# Fitting a minibinder to ribosomal protein bS6

A tryptophan sits on a strand of small ribosomal subunit protein bS6 from Planctomycetota, at a site that also takes in neighboring strands, a loop and a helix. This protein is our target, and the binder is a helical design of 79 residues.

Target sequence: MAERLYECMFLLDSGRYAQDPQGTEKIVQEILERCEAELVVSTPWQEGKLAYEIDGHRKGLHYLTYFKMDASQVTAFARICKLNEVVIRQLLLDHDEKLFSLLTQQVQPPESEESQEEPVAVGAGAEKSSTDDASSTEGDK

Starting binder: NDEEKALDLALKAQTLLFRGLDVIKEIEDEEIAEELASKYFKKIIEVLAELADIDPELAKEMYYEAIKFVVKKRKERGQ

This is the structural model for those sequences.
């Protein structure tokens, strides 16, 4: 198990977030759980106009996360994000322990860093859609 | 298609720029701030190099936007 320390900036559908902020955040948490990632901190970052319209979106919500995950899960993480309709894009970076600690301290939730982040444990027992993995357009290389 | 891939890469570059600028804004240790800025900027350059193979004009535009934001940020920190 080669656990690494990751930063991921999600670009989320801002319309979905505005209608259901908690449900949208749960979708991010579900993605992380599927990859067996341990969430350290998450926060909405910025909402704003995109430089270009992407997949019909002119605006998006940047949602910042820091988590621990096995490096072998990186490809699966990217695929799960690509398949999720709420996630327009994602950007994953790894950090060493020193930078990760400093970055996570900078992005503390409004309450307390000691407050363990627990998802609102709403059983989001929706099965993921796994039907698009046969996409031949994925072979663009 | 190439147009869709180019817009995806441009979004990645913009996201990296915004995150990098925000990170260095709040870090007082100049050496650490430069280390993080360099990390984000290096990734931006990698993404823009890939974009340039598809849409070199857009890559150039994004590169200049990144430089403009970095220059603006340095002026705000203390010139």
């Amino acid at each position: 198990m080669a656990e690494r320390l990751y930063e991921c900036m999600f670009l989320l559908d801002s319309g979905r977030y505005a209608q259901d902020p908690q449900g949208t955040e749960k979708i991010v948490q579900e993605i992380l759980e599927r990859c067996e990632a341990e969430l350290v901190v998450s926060t909405p970052w910025q909402e704003g106009k995109l430089a270009y319209e992407i997949d019909g979106h002119r605006k998006g919500l940047h949602y910042l996360t820091y988590f621990k995950m096995d490096a072998s899960q990186v490809t699966a993480f990217a695929r799960i994000c690509k398949l999720n309709e709420v996630v327009i894009r994602q950007l994953l970076l790894d950090h060493d322990e020193k930078l990760f600690s400093l970055l996570t301290q900078q992005v503390q939730p409004p309450e307390s860093e000691e407050s363990q982040e627990e998802p609102v444990a709403v059983g989001a027992g929706a099965e993921k859609s796994s039907t698009d993995d046969a996409s031949s357009t994925e072979g663009d290389k | 298609n190439d147009e869709e891939k180019a817009l995806d890469l441009a979004l990645k570059a913009q996201t990296l720029l915004f995150r990098g600028l925000d990170v260095i804004k709040e870090i007082e240790d100049e050496e650490i701030a430069e280390e993080l800025a360099s990390k984000y900027f290096k990734k931006i350059i990698e993404v823009l190099a890939e974009l340039a193979d598809i849409d070199p004009e857009l890559a150039k535009e994004m590169y200049y936007e990144a430089i403009k934001f970095v220059v603006k940020k340095r002026k705000e920190r203390g010139q």

Every structure here, and every gain, loss or tie, is a computed estimate and not a measurement. Each mutant is built on the incumbent, the best design so far, and compared with it. Swaps are always in the binder, and target residues are labelled as such.

## Gln14Val and Asp22Val

Does this mutant gain or lose affinity for the target?

Prediction: It loses affinity, and the starting design stays.

In the incumbent's first helix, Gln14 grazes target Ala51 and Asp22 rests against target Trp45. The mutant has no reliable pose, so contacts cannot explain the loss. Valine's β-branched side chain suits helices poorly, which may contribute.

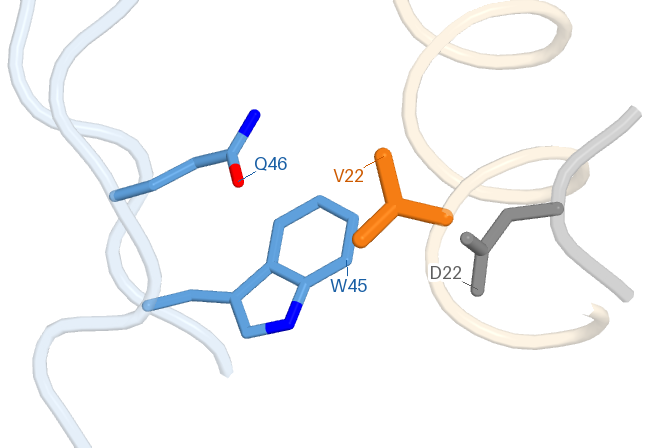
Asp22Val beside target Trp45 and Gln46, with the old side chain gray, the new one orange and target residues blue. Only one of the repeated predictions is pictured each time, with dashes for its possible hydrogen bonds; the description keeps to bonds found in a majority of the models.

## Thr15Met and Leu16Val

Would you expect this pair to bind less well than the incumbent?

Prediction: No, comparable binding is expected, and the incumbent stays.

The pose shifts. Met15 keeps threonine's contacts with target Met9 and Leu91 and also reaches target Leu11 and His62. The shorter Val16 holds target Leu91 but gives up target Leu93. Gain and loss may cancel.

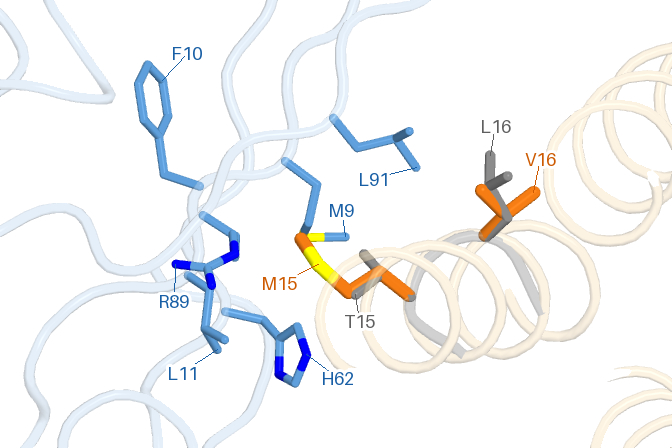
Thr15Met and Leu16Val near target Met9, Leu11, His62 and Leu91, with the old binder laid onto the new pose.

## Thr15Tyr and Leu58Met

Do these swaps impair binding?

Prediction: No, they improve it, and this mutant becomes the incumbent.

Tyr15 retains target Met9 and Leu91, extends to target Trp45 and hydrogen-bonds to target Glu7, which loses its salt bridge with binder Arg19. A ring with a polar tip seems suited to this greasy patch bordered by an acid. Met58, in the third helix, meets target Tyr52 as leucine does, so tyrosine is the likelier contributor.

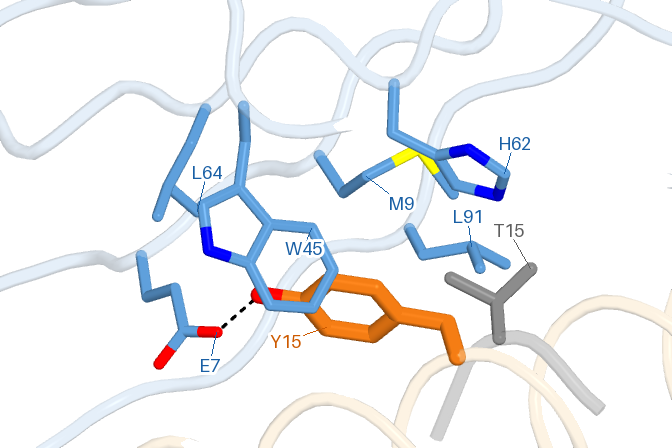
Thr15Tyr among target Glu7, Met9, Trp45 and Leu91.

## Arg19Met

Is Arg19Met a stronger or a weaker candidate?

Prediction: Much weaker, it seems, so it is discarded.

Arg19 lies against target Trp45 and Leu64 while hydrogen-bonding to target Tyr66 and Gln106. Methionine offers a greasy chain without the charge or hydrogen-bond donors, and no dependable pose emerges. Arginine's polar head probably helps anchor the first helix.

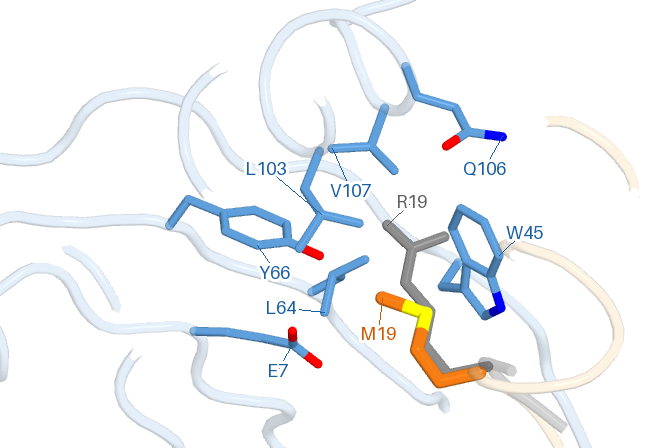
Arg19Met near target Trp45, Leu64, Tyr66 and Gln106.

## Asp8Trp, Ala10Gly, Arg19Lys and Tyr40Arg

Does affinity rise or fall with these swaps?

Prediction: It falls, and the incumbent stands.

The swaps remove Asp8's salt bridge to target Arg89, Ala10's methyl against target Tyr52 and Tyr40's hydroxyl bonded to target Glu7. Lys19 keeps arginine's charge but lacks its broad, flat head. With the pose uncertain, no single swap can be blamed.

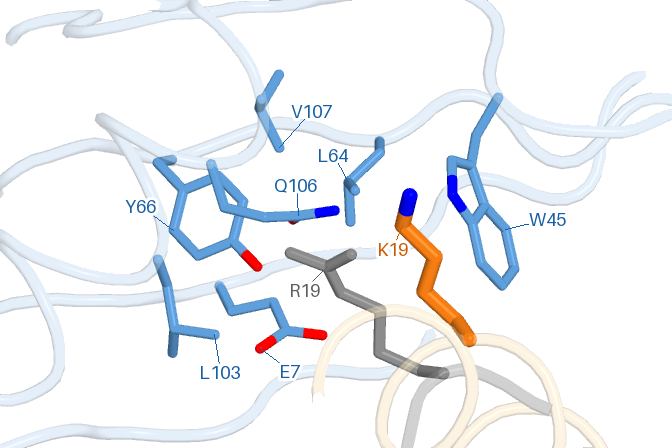
Arg19Lys near target Trp45, Tyr66 and Gln106, with the mutant laid onto the earlier design's pose.

## Gln14Leu and Tyr40Leu

Should we anticipate weaker binding from this mutant?

Prediction: Yes, far weaker, so neither swap is kept.

In the incumbent, Gln14 hydrogen-bonds to the backbone of target Lys49 and Ala51. Tyr40, in the second helix, bonds to target Glu7 and touches target Leu103. Leucine side chains cannot make these hydrogen bonds, a plausible reason why the mutant finds no convincing pose.

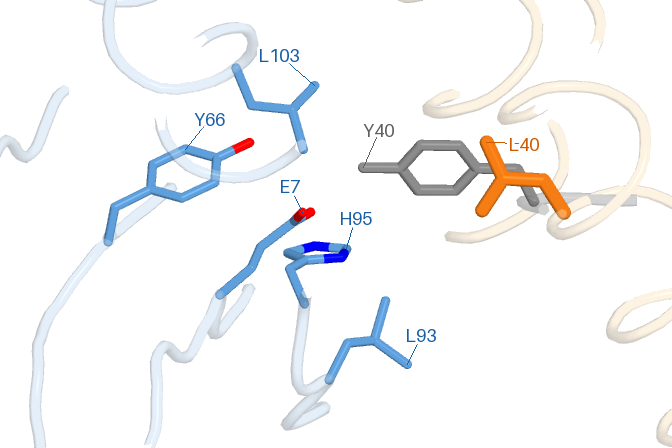
Tyr40Leu near target Glu7, Tyr66 and Leu103.

## Lys39Phe

Does Lys39Phe harm binding?

Prediction: No, it improves binding greatly and gives the new incumbent.

Lys39, in the second helix, hydrogen-bonds to target His95 and the backbone of target Asp94. Phenylalanine gives up those bonds, keeps contact with target His95 and Leu99, and adds target Leu93. Covering this largely nonpolar patch with a ring appears to be worth more than the lost bonds. Binder Arg19 also regains its salt bridge with target Glu7.

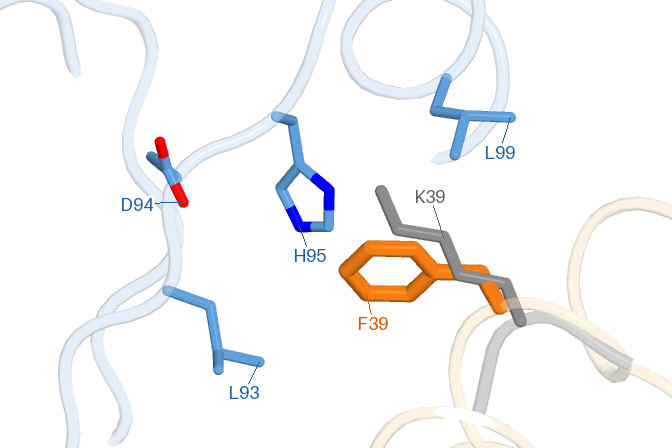
Lys39Phe against target Leu93, His95 and Leu99, with the old binder laid onto the new pose.

## Leu7Arg, Asp22Glu, Leu36Met and Ile54Val

Do these swaps make a stronger or a weaker candidate?

Prediction: Stronger, it seems, and all are carried forward.

Arg7 keeps leucine's contact with target Tyr52, reaches target Ile54 and hydrogen-bonds to the backbone of target Glu53. The longer Glu22 bonds to target Trp45, whereas aspartate bonds to target Gln106. Met36 preserves contact with target Leu99, Leu102 and Leu103, and binder position 54 has no lasting contact either way. The new hydrogen bonds may help, but no swap is tested alone.

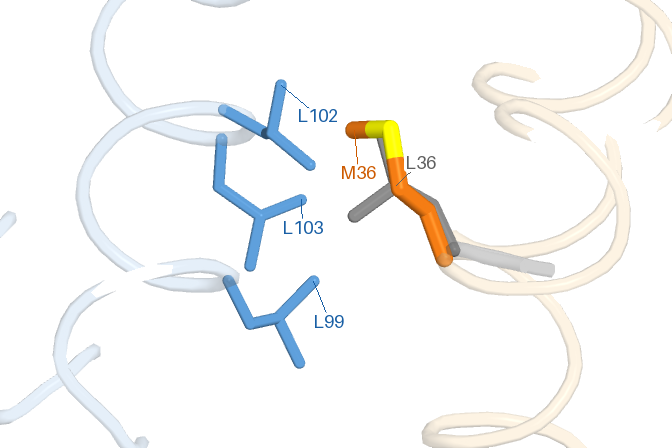
Leu36Met beside target Leu99, Leu102 and Leu103.

## Ala10Val and Leu16Arg

Is affinity gained or lost here?

Prediction: Much of it is lost, and the incumbent remains.

Val10 still meets target Tyr52. Leu16 nestles against target Leu91 and Leu93, whereas Arg16 only brushes the latter. A charge probably fits poorly beside these leucines, though valine may share the blame. Binder Tyr40 also loses a hydrogen bond to target Tyr66.

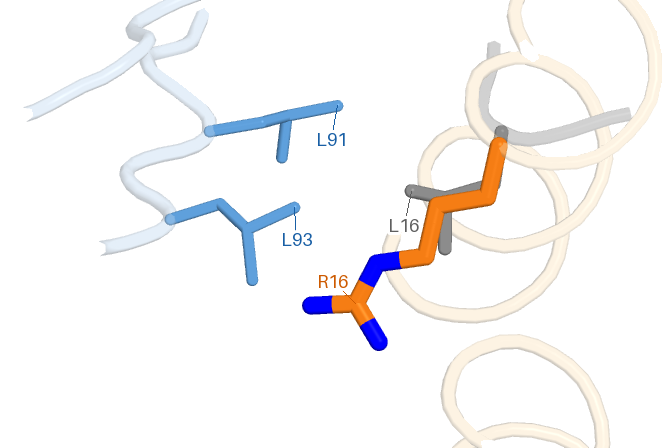
Leu16Arg beside target Leu91 and Leu93.

## Lys12Phe and Ile45Asn

Would you expect this mutant to bind less well?

Prediction: No, better binding is expected, and it takes over as incumbent.

Lys12 touches target Leu91, while Phe12 spreads over target Gln90 as well, plausibly covering the strand better. Binder position 45 makes no steady contact before or after, though an indirect effect is possible. Elsewhere, binder Phe18 meets target Trp45 and binder Glu61 bonds to target Tyr52, while binder Leu16 leaves target Leu93.

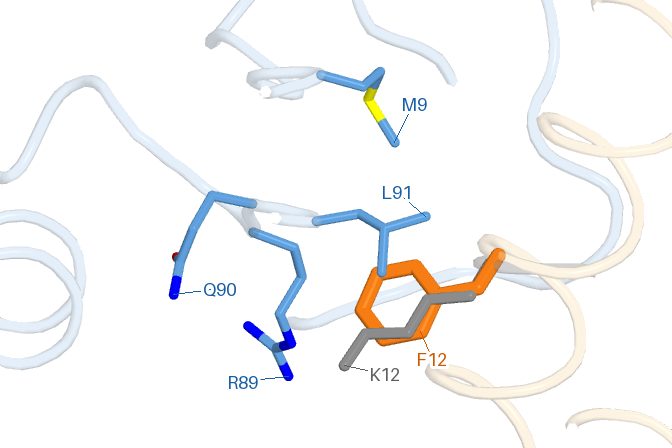
Lys12Phe beside target Gln90 and Leu91.

## Asp8His, Ala10Ile, Phe39Leu and Met58Phe

Is binding impaired by this combination?

Prediction: Yes, severely, so it is set aside.

His8 loses aspartate's salt bridge with target Arg89. Leu39 keeps target Leu99 but no longer reaches target Leu93 or His95. Ile10 stays on target Tyr52, while Phe58 leaves it. The pose shifts, and the cost may be spread over several swaps.

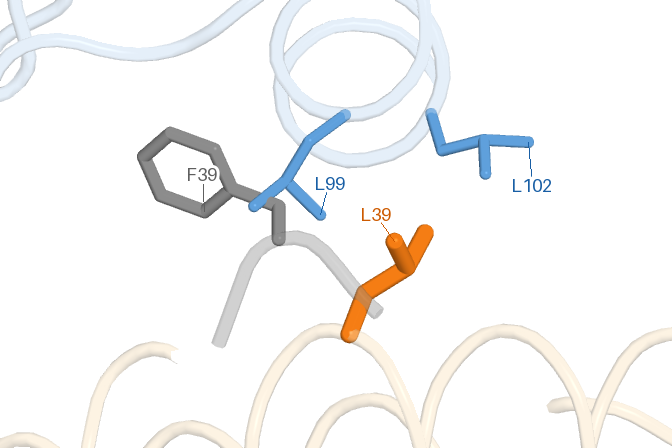
Phe39Leu near target Leu99 and Leu102, with the old binder laid onto the new pose.

## Arg7Met and Lys43Trp

Is this mutant a stronger or a weaker candidate?

Prediction: Weaker, it seems, and the incumbent holds.

Met7 remains against target Tyr52 but cannot make arginine's bond to the backbone of target Glu53. Binder Glu61 also loses its bond to that tyrosine. Trp43 presses on target Leu93, which lysine only skims, yet this apparently fails to offset the losses along the target's loop.

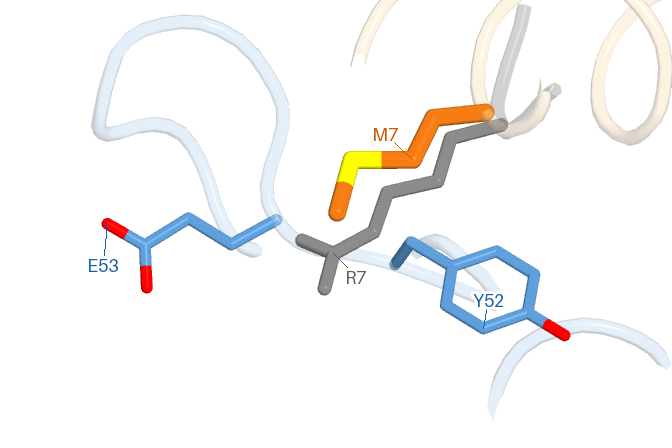
Arg7Met near target Tyr52 and Glu53, with the old binder laid onto the new pose.

## Glu4Phe and Phe39Asn

Does this pair gain or lose affinity?

Prediction: It loses heavily and is dropped.

Glu4 sits near the like-charged target Asp55 but forms a salt bridge with target Arg89; Phe4 makes no stable contact. Asn39 hydrogen-bonds to target His95 and touches target Leu99, but misses target Leu93. As with lysine, a polar bond here seems a poor substitute for the ring, though the lost salt bridge may also matter.

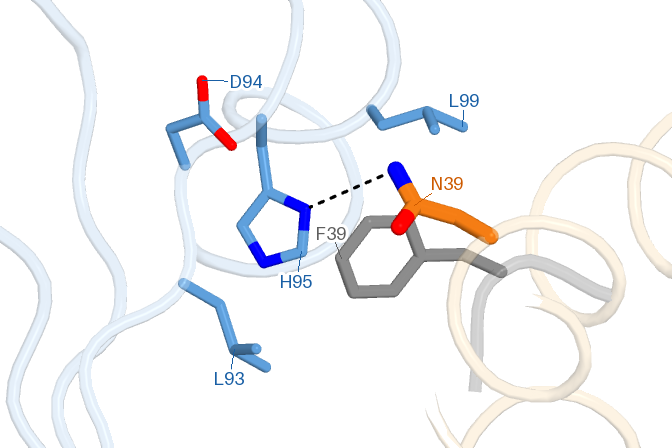
Phe39Asn among target Leu93, His95 and Leu99.

## Leu11Tyr, Tyr15Phe, Glu35Gln and Glu61Tyr

Should weaker binding be anticipated here?

Prediction: Yes, much weaker, and the incumbent is retained.

Binder Tyr11 gains a hydrogen bond to target His62 but loses leucine's contact with target Arg89. Phe15 keeps its nonpolar neighbors yet lacks the hydroxyl for target Glu7. Gln35 forfeits the salt bridge to target Lys98, and Tyr61 loses the bond to target Tyr52. Together, these polar losses may explain the drop.

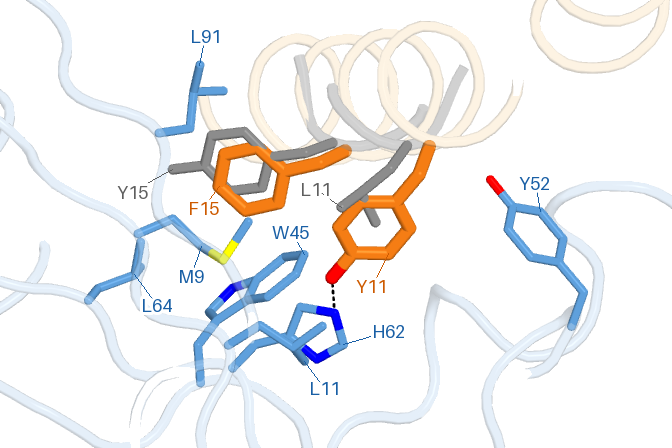
Leu11Tyr and Tyr15Phe near target Met9, Trp45 and His62, with the old binder laid onto the new pose.

## Phe39Leu and Met58Glu

Do these swaps weaken binding?

Prediction: Yes, sharply, so neither is adopted.

Leu39 again holds only target Leu99, suggesting that a greasy side chain needs the ring's reach too. Glu58 puts a charge where methionine lies against target Tyr52, and it scarcely touches that ring. Either swap could be costly.

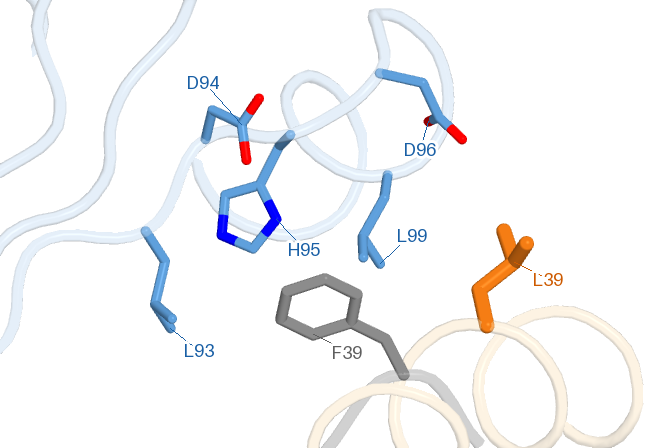
Phe39Leu near target Leu93, His95 and Leu99.

## Asp8Ile, Phe12Leu, Arg19Tyr and Met36Arg

Does this set yield a stronger or a weaker candidate?

Prediction: Far weaker, it seems, leaving the incumbent in place.

No trustworthy pose emerges, so any explanation rests on the incumbent's contacts. Ile8 cannot form a salt bridge with target Arg89, Leu12 offers target Gln90 and Leu91 less surface, and Tyr19 replaces the arginine bonded to target Tyr66 and Gln106. Arg36 brings a charge to a spot facing the target helix's leucines.

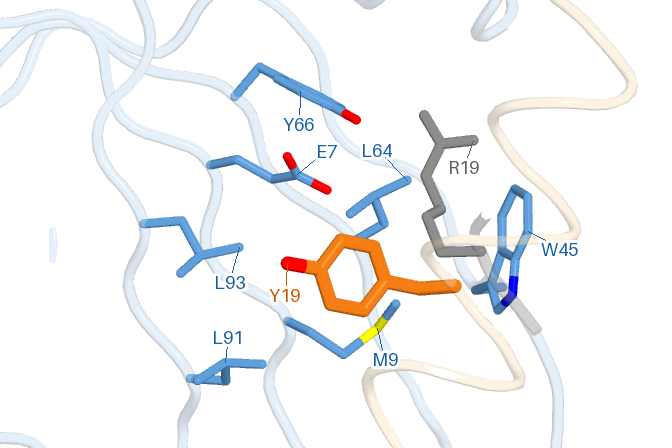
Arg19Tyr near target Trp45, Leu64 and Tyr66.

## Arg7Asp and Phe39Gln

Does affinity go up or down with this pair?

Prediction: It drops steeply, and the incumbent stays.

Asp7 loses arginine's hold on target Tyr52 and Glu53, perhaps because it is short and acidic beside an acidic loop. Gln39 touches target Leu99 but leaves target Leu93 and His95. Binder Glu4's salt bridge with target Arg89 disappears too.

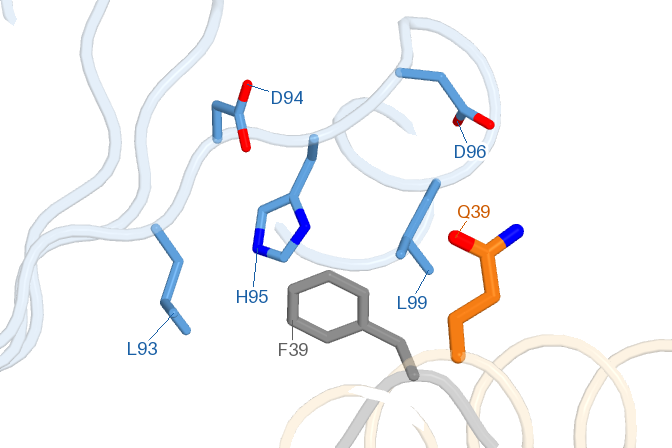
Phe39Gln near target Leu93, His95 and Leu99.

## What this target wants

The best design carries Leu7Arg, Lys12Phe, Thr15Tyr, Asp22Glu, Leu36Met, Lys39Phe, Ile45Asn, Ile54Val and Leu58Met. It has a confidently modelled interface and is predicted to bind far better than the starting design.

Final binder: NDEEKARDLALFAQYLLFRGLEVIKEIEDEEIAEEMASFYFKKINEVLAELADVDPEMAKEMYYEAIKFVVKKRKERGQ

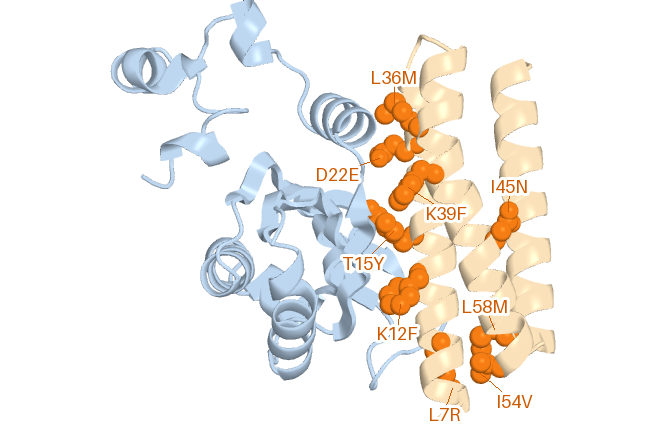
The final complex, with the target pale blue, the binder pale orange and side chains that differ from the start as orange spheres.

The predictions most clearly favor binder Phe39, spanning target Leu93, His95 and Leu99, and binder Arg19, lying on target Trp45 and bonding to target Tyr66 and Gln106. Each is supported by a single-swap mutant.

Evidence from combined swaps is less direct. It favors rings on the target's strands, with binder Phe12 over target Leu91 and binder Tyr15 and Tyr40 offering hydroxyls to target Glu7. Nonpolar side chains suit binder positions 16, 36 and 58. Around the edge, the predictions favor binder Arg7 at the target's loop, and acids at binder positions 4 and 8 for target Arg89 and at 35 for target Lys98.

They disfavor replacing binder Arg19, putting leucine or a polar side chain at binder position 39, adding charges against the target's leucines, and giving up the tyrosine hydroxyls or those salt bridges.